User: The target is a bacterial pseudouridine synthase RsuA/RluA-like domain-containing protein: MKILYEDNHLIAVYKSAGILVQKGSPPAGGEGHDDDTLYWQVKMFIKERDKKPGNVFLGILHRLDRPVSGIILFAKTSKGAARLSEQFRNRTVKKIYHAVVKGKIKPLSGALVHHLQKNEIENKSEVVKEGDLAELCYKTLKSGRKYSLLKIELKTGRFHQIRVQLAVTGYPIVGDAKYGSKEKIDDGSILLSATEITFKTATTGELKTIKMDYPSHWNKKIRD

The starting design is an 83-residue minibinder: DDDDFYDLLKWLELLAEKFSKSDNPDVRKLAEKIKAFLAKMKKEGKTPAGRKALVEEFEEEFGPDNTLWKTYFEVFPDTMNPV

The predicted pose of the binder on its target:
Amino acid sequence: MKILYEDNHLIAVYKSAGILVQKGSPPAGGEGHDDDTLYWQVKMFIKERDKKPGNVFLGILHRLDRPVSGIILFAKTSKGAARLSEQFRNRTVKKIYHAVVKGKIKPLSGALVHHLQKNEIENKSEVVKEGDLAELCYKTLKSGRKYSLLKIELKTGRFHQIRVQLAVTGYPIVGDAKYGSKEKIDDGSILLSATEITFKTATTGELKTIKMDYPSHWNKKIRD
Amino acid sequence: DDDDFYDLLKWLELLAEKFSKSDNPDVRKLAEKIKAFLAKMKKEGKTPAGRKALVEEFEEEFGPDNTLWKTYFEVFPDTMNPV
Repeated sequence: MKILYEDNHLIAVYKSAGILVQKGSPPAGGEGHDDDTLYWQVKMFIKERDKKPGNVFLGILHRLDRPVSGIILFAKTSKGAARLSEQFRNRTVKKIYHAVVKGKIKPLSGALVHHLQKNEIENKSEVVKEGDLAELCYKTLKSGRKYSLLKIELKTGRFHQIRVQLAVTGYPIVGDAKYGSKEKIDDGSILLSATEITFKTATTGELKTIKMDYPSHWNKKIRD
Repeated sequence: DDDDFYDLLKWLELLAEKFSKSDNPDVRKLAEKIKAFLAKMKKEGKTPAGRKALVEEFEEEFGPDNTLWKTYFEVFPDTMNPV
């Protein structure tokens, strides 16, 4: 378990690609948790580390897709859950991602604005004429012969937003077969990582930034 | 601390309101469970010790599974989805 930040109310961990945060849509009738999820793993880590005899409270504040890696923030207390979930609801949390896409996006920096709708049968997002507003800003950090490294700031958080917005613009994320990448990565990952989050702490309301580098093995891909 | 109790109270009032208006009857059933806990908080939260105990009780009762969080993301579509 890689802990990136912890206080009395919050814990941030690194999510590896291939693990779910939680399974499914909200269950009818109060179904149980998913034992193979990051949520369950963090609960059990805290329970064992702190030798808690009973249940461990853990609040899910946001989610990352199974093939996506990076920083994920959980609430250790109901106070943390209440105060941080409000920030996610009000979009006052700043979230930064890094992605490797195929091609050289033009312009090299800008905004992508679309309206999205979830296709429940295909379990993917589609660009539609009337749907949920989706907006991100991007900046090209590096370009090689075939690939570009992007830094992405989310303005909204729609289902598969980064994946679909880049793909419909002509620049699918490397490994993202669902959205048109011709390259499948053996471990099922895509080259998308949540690399920075800025929020107000639950105790004092002071701004806190948690930041990490994108995976270093991506550099080989970017050069090519 | 008493801030924990009042933060939780405010948050649960929001959840109860939003979940009770859902078209999904299972979400509405969770809303009734939350309303029952809110009523308990208001009745039994008269002392600092009672308020602390209620925060701990909430975390114990609603913490064993992720049903609350799955429902939360369905009801608040502007919350960060997997992107």

Where does it sit?

Expert: Its helices lie against target residues Asn55 to Ile60 and Ser78 to Arg89, while its tail reaches toward the target's Arg63 and His160. All structures and outcomes here are computed predictions, not measurements.

User: The first mutant changes binder glutamate 60 to asparagine and phenylalanine 76 to valine. Is binding predicted to strengthen or weaken?

Expert: Glu60, in helix 3, rests against target Asn55, and Phe76, in the tail, against target Arg89. Binding is predicted to weaken. Asn60 only grazes Asn55, and Val76 has no lasting contact. Both may be too short, but their effects can't be separated.

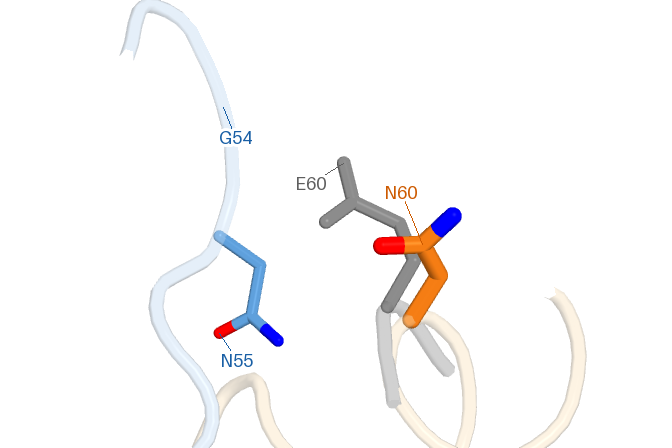
Binder glutamate 60 to asparagine near target Gly54 and Asn55, with the old side chain gray, the new one orange and target residues blue. Dashes in these pictures mark polar contacts in a single prediction; a bond that most other predictions lack is treated as absent in the text.

User: What does tyrosine 72 to arginine mean for target engagement?

Expert: Tyr72, in helix 4, lies against target Arg89 and hydrogen-bonds to it. Expect weaker engagement. Arg72 bonds instead to the backbone of target Ile60 and Leu61, and hydrogen bonds elsewhere disappear. An aromatic ring probably suits Arg89 better than another positive charge.

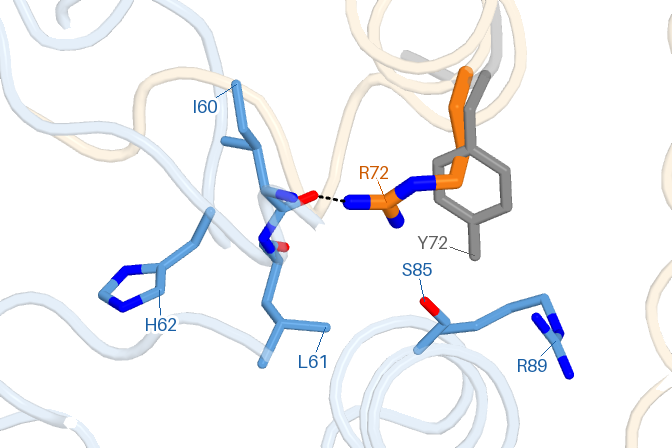
Binder tyrosine 72 to arginine, with target Ile60, Leu61 and Arg89.

User: Say what glutamate 59 to tryptophan does to the interaction.

Expert: Glu59, in helix 3, touches target Phe57 and hydrogen-bonds to both the side chain and backbone of target Ser78. Its own backbone bonds to target Asn55. The modelled interaction loosens greatly. Trp59 still meets Phe57 and bonds to Ser78, but loses the bonds to Asn55 and the Ser78 backbone. The bulky ring likely can't reproduce the carboxylate's fit.

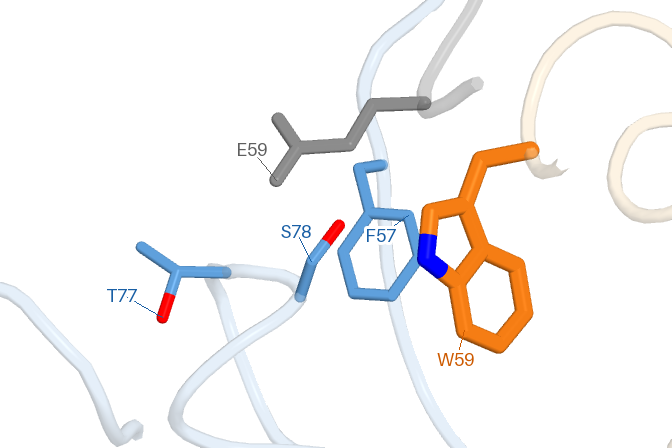
Binder glutamate 59 to tryptophan, with target Phe57, Thr77 and Ser78.

User: Is binding preserved with lysine 70 to glycine and proline 82 to isoleucine?

Expert: Lys70, in helix 4, touches target Ser25 and forms a salt bridge with target Asp34. Pro82, in the tail, lies along target Arg63 to Asp65 and shares a backbone hydrogen bond with target His160. Predicted binding is essentially preserved. Gly70 loses the bridge, while Ile82 keeps the backbone bond and reaches target Phe159. Losses and gains may cancel.

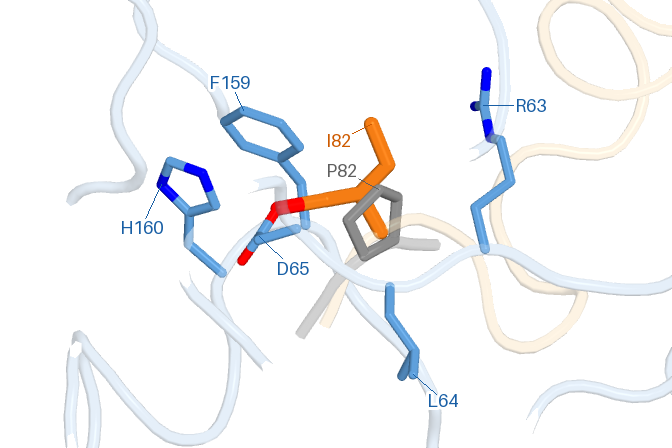
Binder proline 82 to isoleucine, with target Arg63, Asp65, Phe159 and His160.

User: Does aspartate 26 to glutamate outperform the running best?

Expert: Asp26, in helix 2, makes no stable contact with the target. The two designs are predicted to perform alike. Glu26 also stays off the interface and carries the same charge, which probably explains the tie.

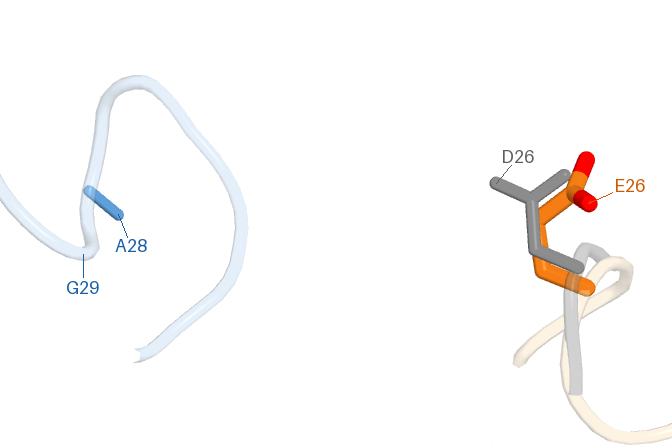
Binder aspartate 26 to glutamate, with target Ala28 and Gly29.

User: Is phenylalanine 76 to arginine likely to hurt or help?

Expert: Phe76 leans on target Arg89. The substitution is predicted to hurt badly. Arg76 finds no steady partner, and binder Tyr72 loses its hydrogen bond to Arg89. Valine also lost contact here, so the ring probably matters, and charge repulsion may add to the cost.

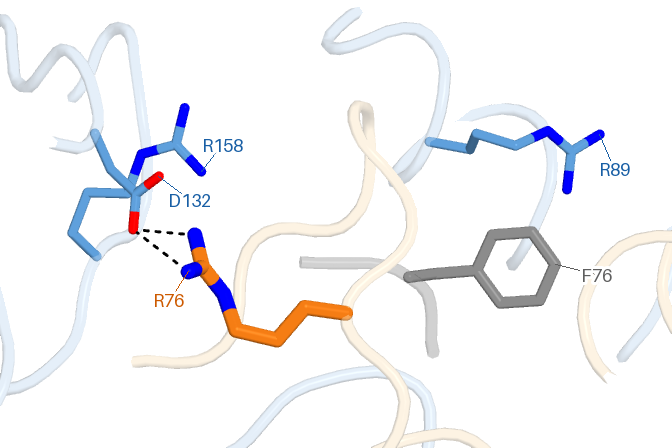
Binder phenylalanine 76 to arginine, with target Arg89, Asp132 and Arg158.

User: Should aspartate 3 to leucine strengthen or weaken binding?

Expert: Asp3, in helix 1, just brushes target Lys79. Predicted binding weakens sharply. Leu3 brushes target Arg83 instead, and such faint contacts don't explain the drop. Removing a negative charge near these basic residues may contribute.

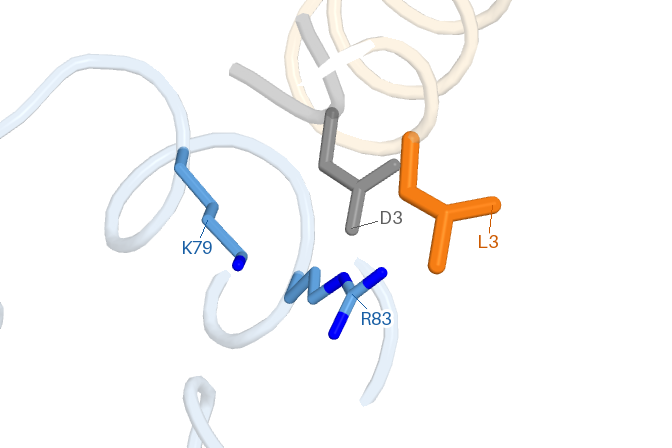
Binder aspartate 3 to leucine, with target Lys79 and Arg83.

User: Predict the consequence of glutamate 59 to alanine.

Expert: Glu59 holds target Ser78 and also contacts target Asn55 and Phe57. Engagement is expected to be weaker. Ala59 keeps the latter two but loses Ser78. Together with the tryptophan mutant, this suggests the carboxylate's hydrogen bonds are what count.

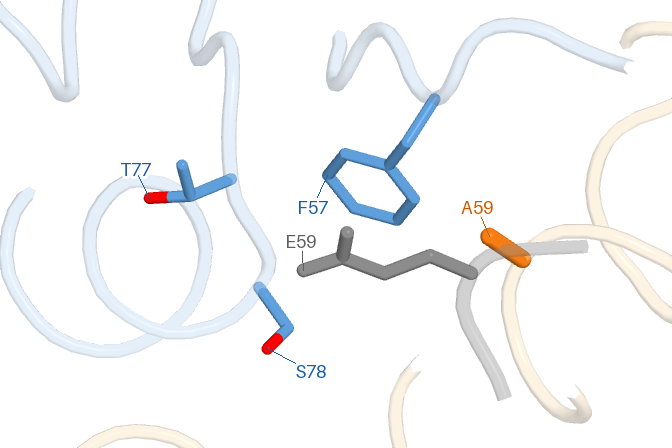
Binder glutamate 59 to alanine, with target Phe57, Thr77 and Ser78.

User: What does tryptophan 69 to asparagine do to the interaction?

Expert: Trp69, in helix 4, sits among target Tyr39, Gly59, Ile60 and Ala81 and bonds to the backbone of target Leu58. The modelled interaction tightens, making this mutant the running best. Asn69 gives up Tyr39 and Ala81 but hydrogen-bonds to the backbone of both Leu58 and Ile60. An amide can donate and accept hydrogen bonds, which likely suits this exposed backbone.

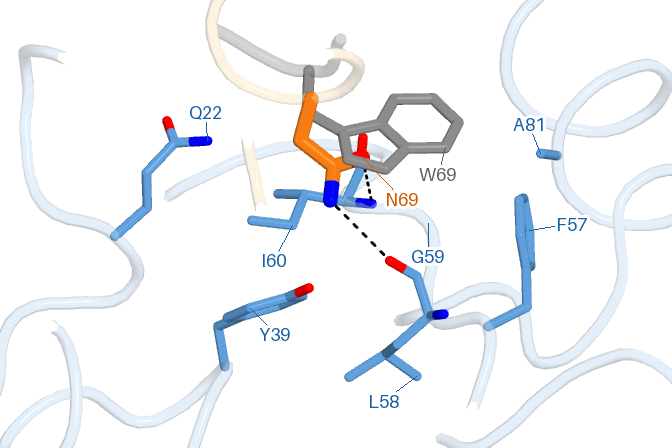
Binder tryptophan 69 to asparagine, with target Tyr39, Leu58, Gly59, Ile60 and Ala81.

User: Is binding preserved with lysine 70 to tyrosine?

Expert: Lys70 now lies along the target loop from Gln22 to Pro26 and still pairs with target Asp34. Computed binding is essentially preserved, and the running best keeps lysine. Tyr70 stays on the loop and bonds to the backbone of target Lys23, perhaps offsetting the lost salt bridge.

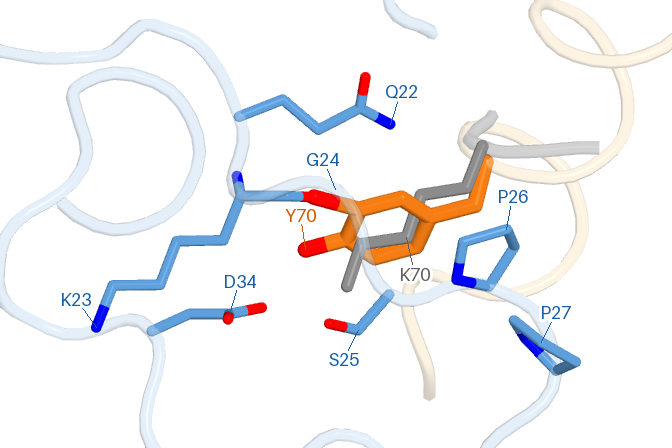
Binder lysine 70 to tyrosine, with target Gln22 to Pro27 and Asp34.

User: Does aspartate 7 to alanine with valine 83 to threonine outperform the running best?

Expert: Asp7, in helix 1, forms a salt bridge with target Arg83. The binder's terminal Val83 touches target Arg63 and Phe159, and its backbone bonds to target His160. The mutant is predicted to outperform, so both substitutions carry forward. Ala7 loses the bridge, and Thr83 only skims residues such as target Asp65 and Arg163. The contacts don't explain the gain, and neither substitution can take sole credit.

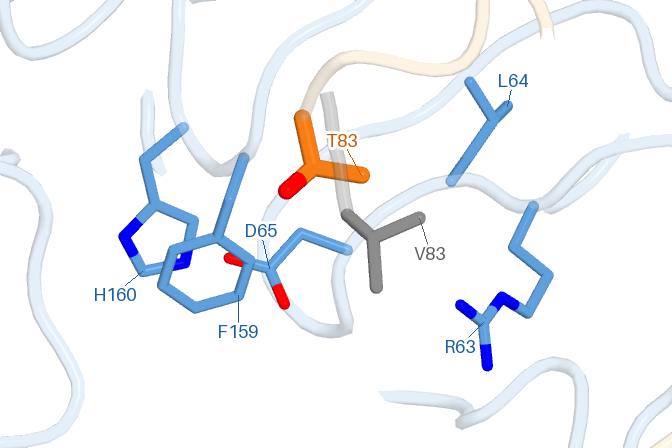
Binder valine 83 to threonine, with target Arg63, Asp65, Phe159 and His160.

User: Would proline 64 to lysine hurt or help?

Expert: Pro64, at the end of helix 3, touches target Asn55, and its backbone bonds to target Lys43. The substitution is predicted to help and joins the running best. Lys64 keeps only the Asn55 contact, but binder Trp11 and Phe58 now meet target Phe57, and binder Glu60 reaches target Gly54. Removing the rigid proline may let the helices settle closer.

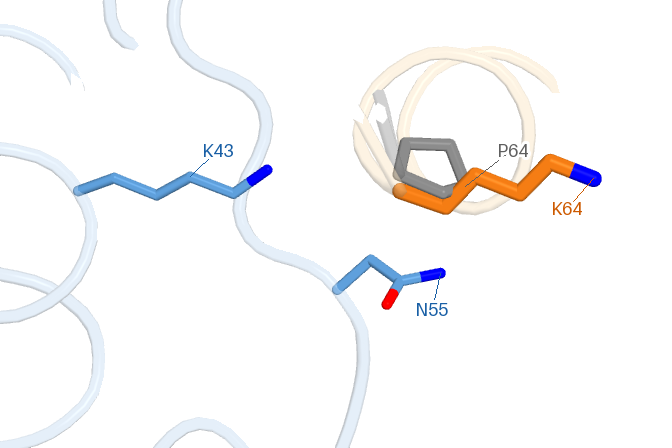
Binder proline 64 to lysine, with target Lys43 and Asn55.

User: Do tryptophan 11 to methionine and lysine 64 to threonine strengthen or weaken binding?

Expert: Trp11, in helix 1, covers target Phe57, Ala81 and Ala82, while Lys64 touches target Asn55. Predicted binding is far weaker. Met11 loses Phe57, and although Thr64 still touches Asn55, binder Glu60 loses hydrogen bonds there. Methionine may cover the hydrophobic patch poorly, but either substitution could be responsible.

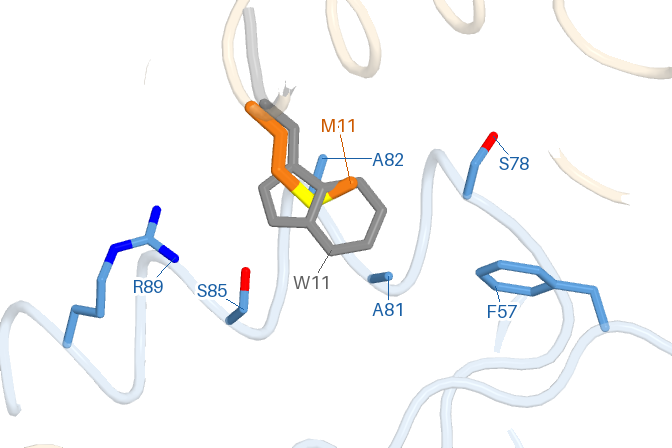
Binder tryptophan 11 to methionine, with target Phe57, Ala81 and Ala82.

User: Predict the effect of aspartate 3 to phenylalanine with valine 55 to alanine.

Expert: Asp3 now forms salt bridges with target Lys79 and Arg83, and binder Val55, in helix 3, grazes target Ser78. Expect weaker engagement. Phe3 makes neither bridge, binder Asp4 switches its bridge from Lys79 to Arg83, and Ala55 still grazes Ser78. Lost charge would fit the earlier leucine result, though Ala55 may contribute.

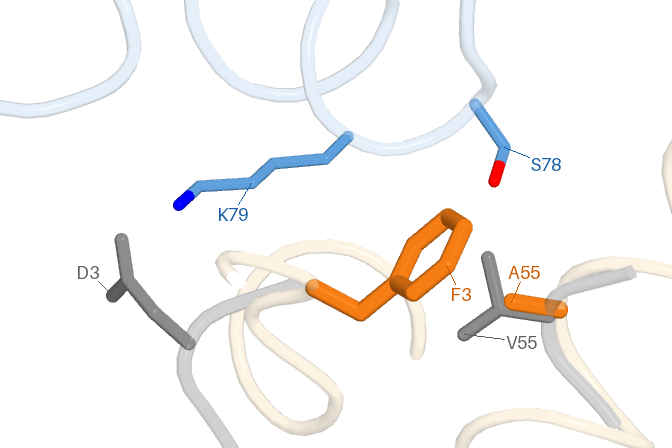
Binder aspartate 3 to phenylalanine and valine 55 to alanine, with the old binder laid onto the new pose beside target Ser78 and Lys79.

User: What does glutamate 60 to glutamine do to the interaction?

Expert: Glu60 lies against target Gly54 and Asn55 and hydrogen-bonds to the latter. The modelled interaction holds, and glutamate stays. Gln60 loses a bond to the Asn55 side chain but keeps the packing and the bonds involving backbone, so charge seems unimportant here.

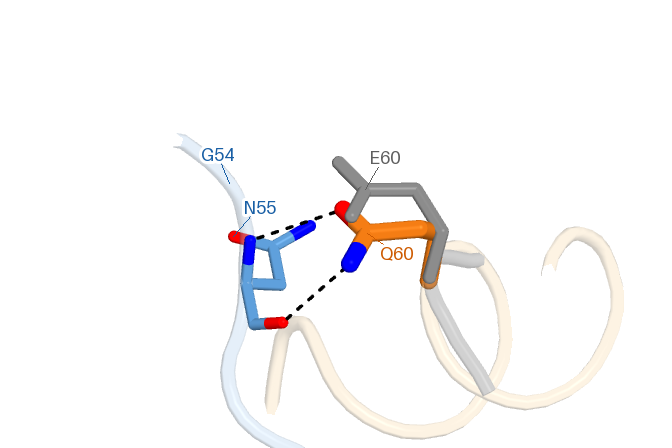
Binder glutamate 60 to glutamine, with target Gly54 and Asn55.

User: Which design ranks best overall?

Expert: The one carrying Ala7, Lys64, Asn69 and Thr83, which has a confidently modelled interface and is predicted to bind far better than the start: DDDDFYALLKWLELLAEKFSKSDNPDVRKLAEKIKAFLAKMKKEGKTPAGRKALVEEFEEEFGKDNTLNKTYFEVFPDTMNPT

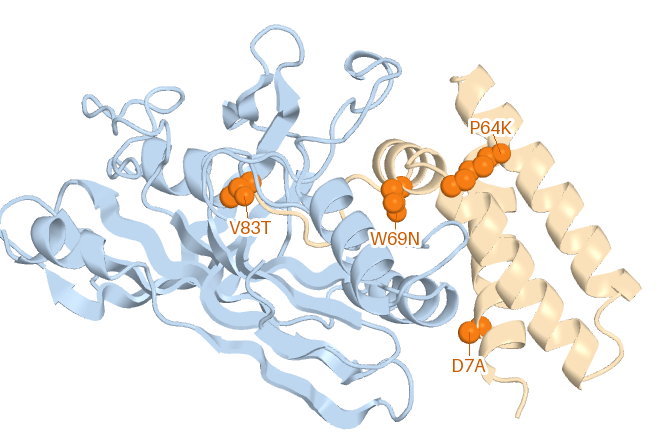
The final complex, with the target pale blue, the binder pale orange and side chains that differ from the start as orange spheres.

User: What does this target want from a binder?

Expert: The predictions favor acidic side chains at binder position 3, near target Lys79 and Arg83, and at 59, bonding to target Ser78. They favor aromatic rings at 72 and 76 against target Arg89, and a small amide at 69 for the backbone of target Leu58 and Ile60. Lysine is preferred to proline at 64. Tryptophan at 11, over target Phe57, also looks useful, as do alanine at 7 and threonine at 83, though these rest on paired substitutions.

Binder positions 26 and 70 tolerate the changes tried, and 60 accepts glutamine. The predictions argue against arginine facing target Arg89, hydrophobic residues at 3, and replacing the glutamate at 59 with either a bulky ring or a side chain too short to bond.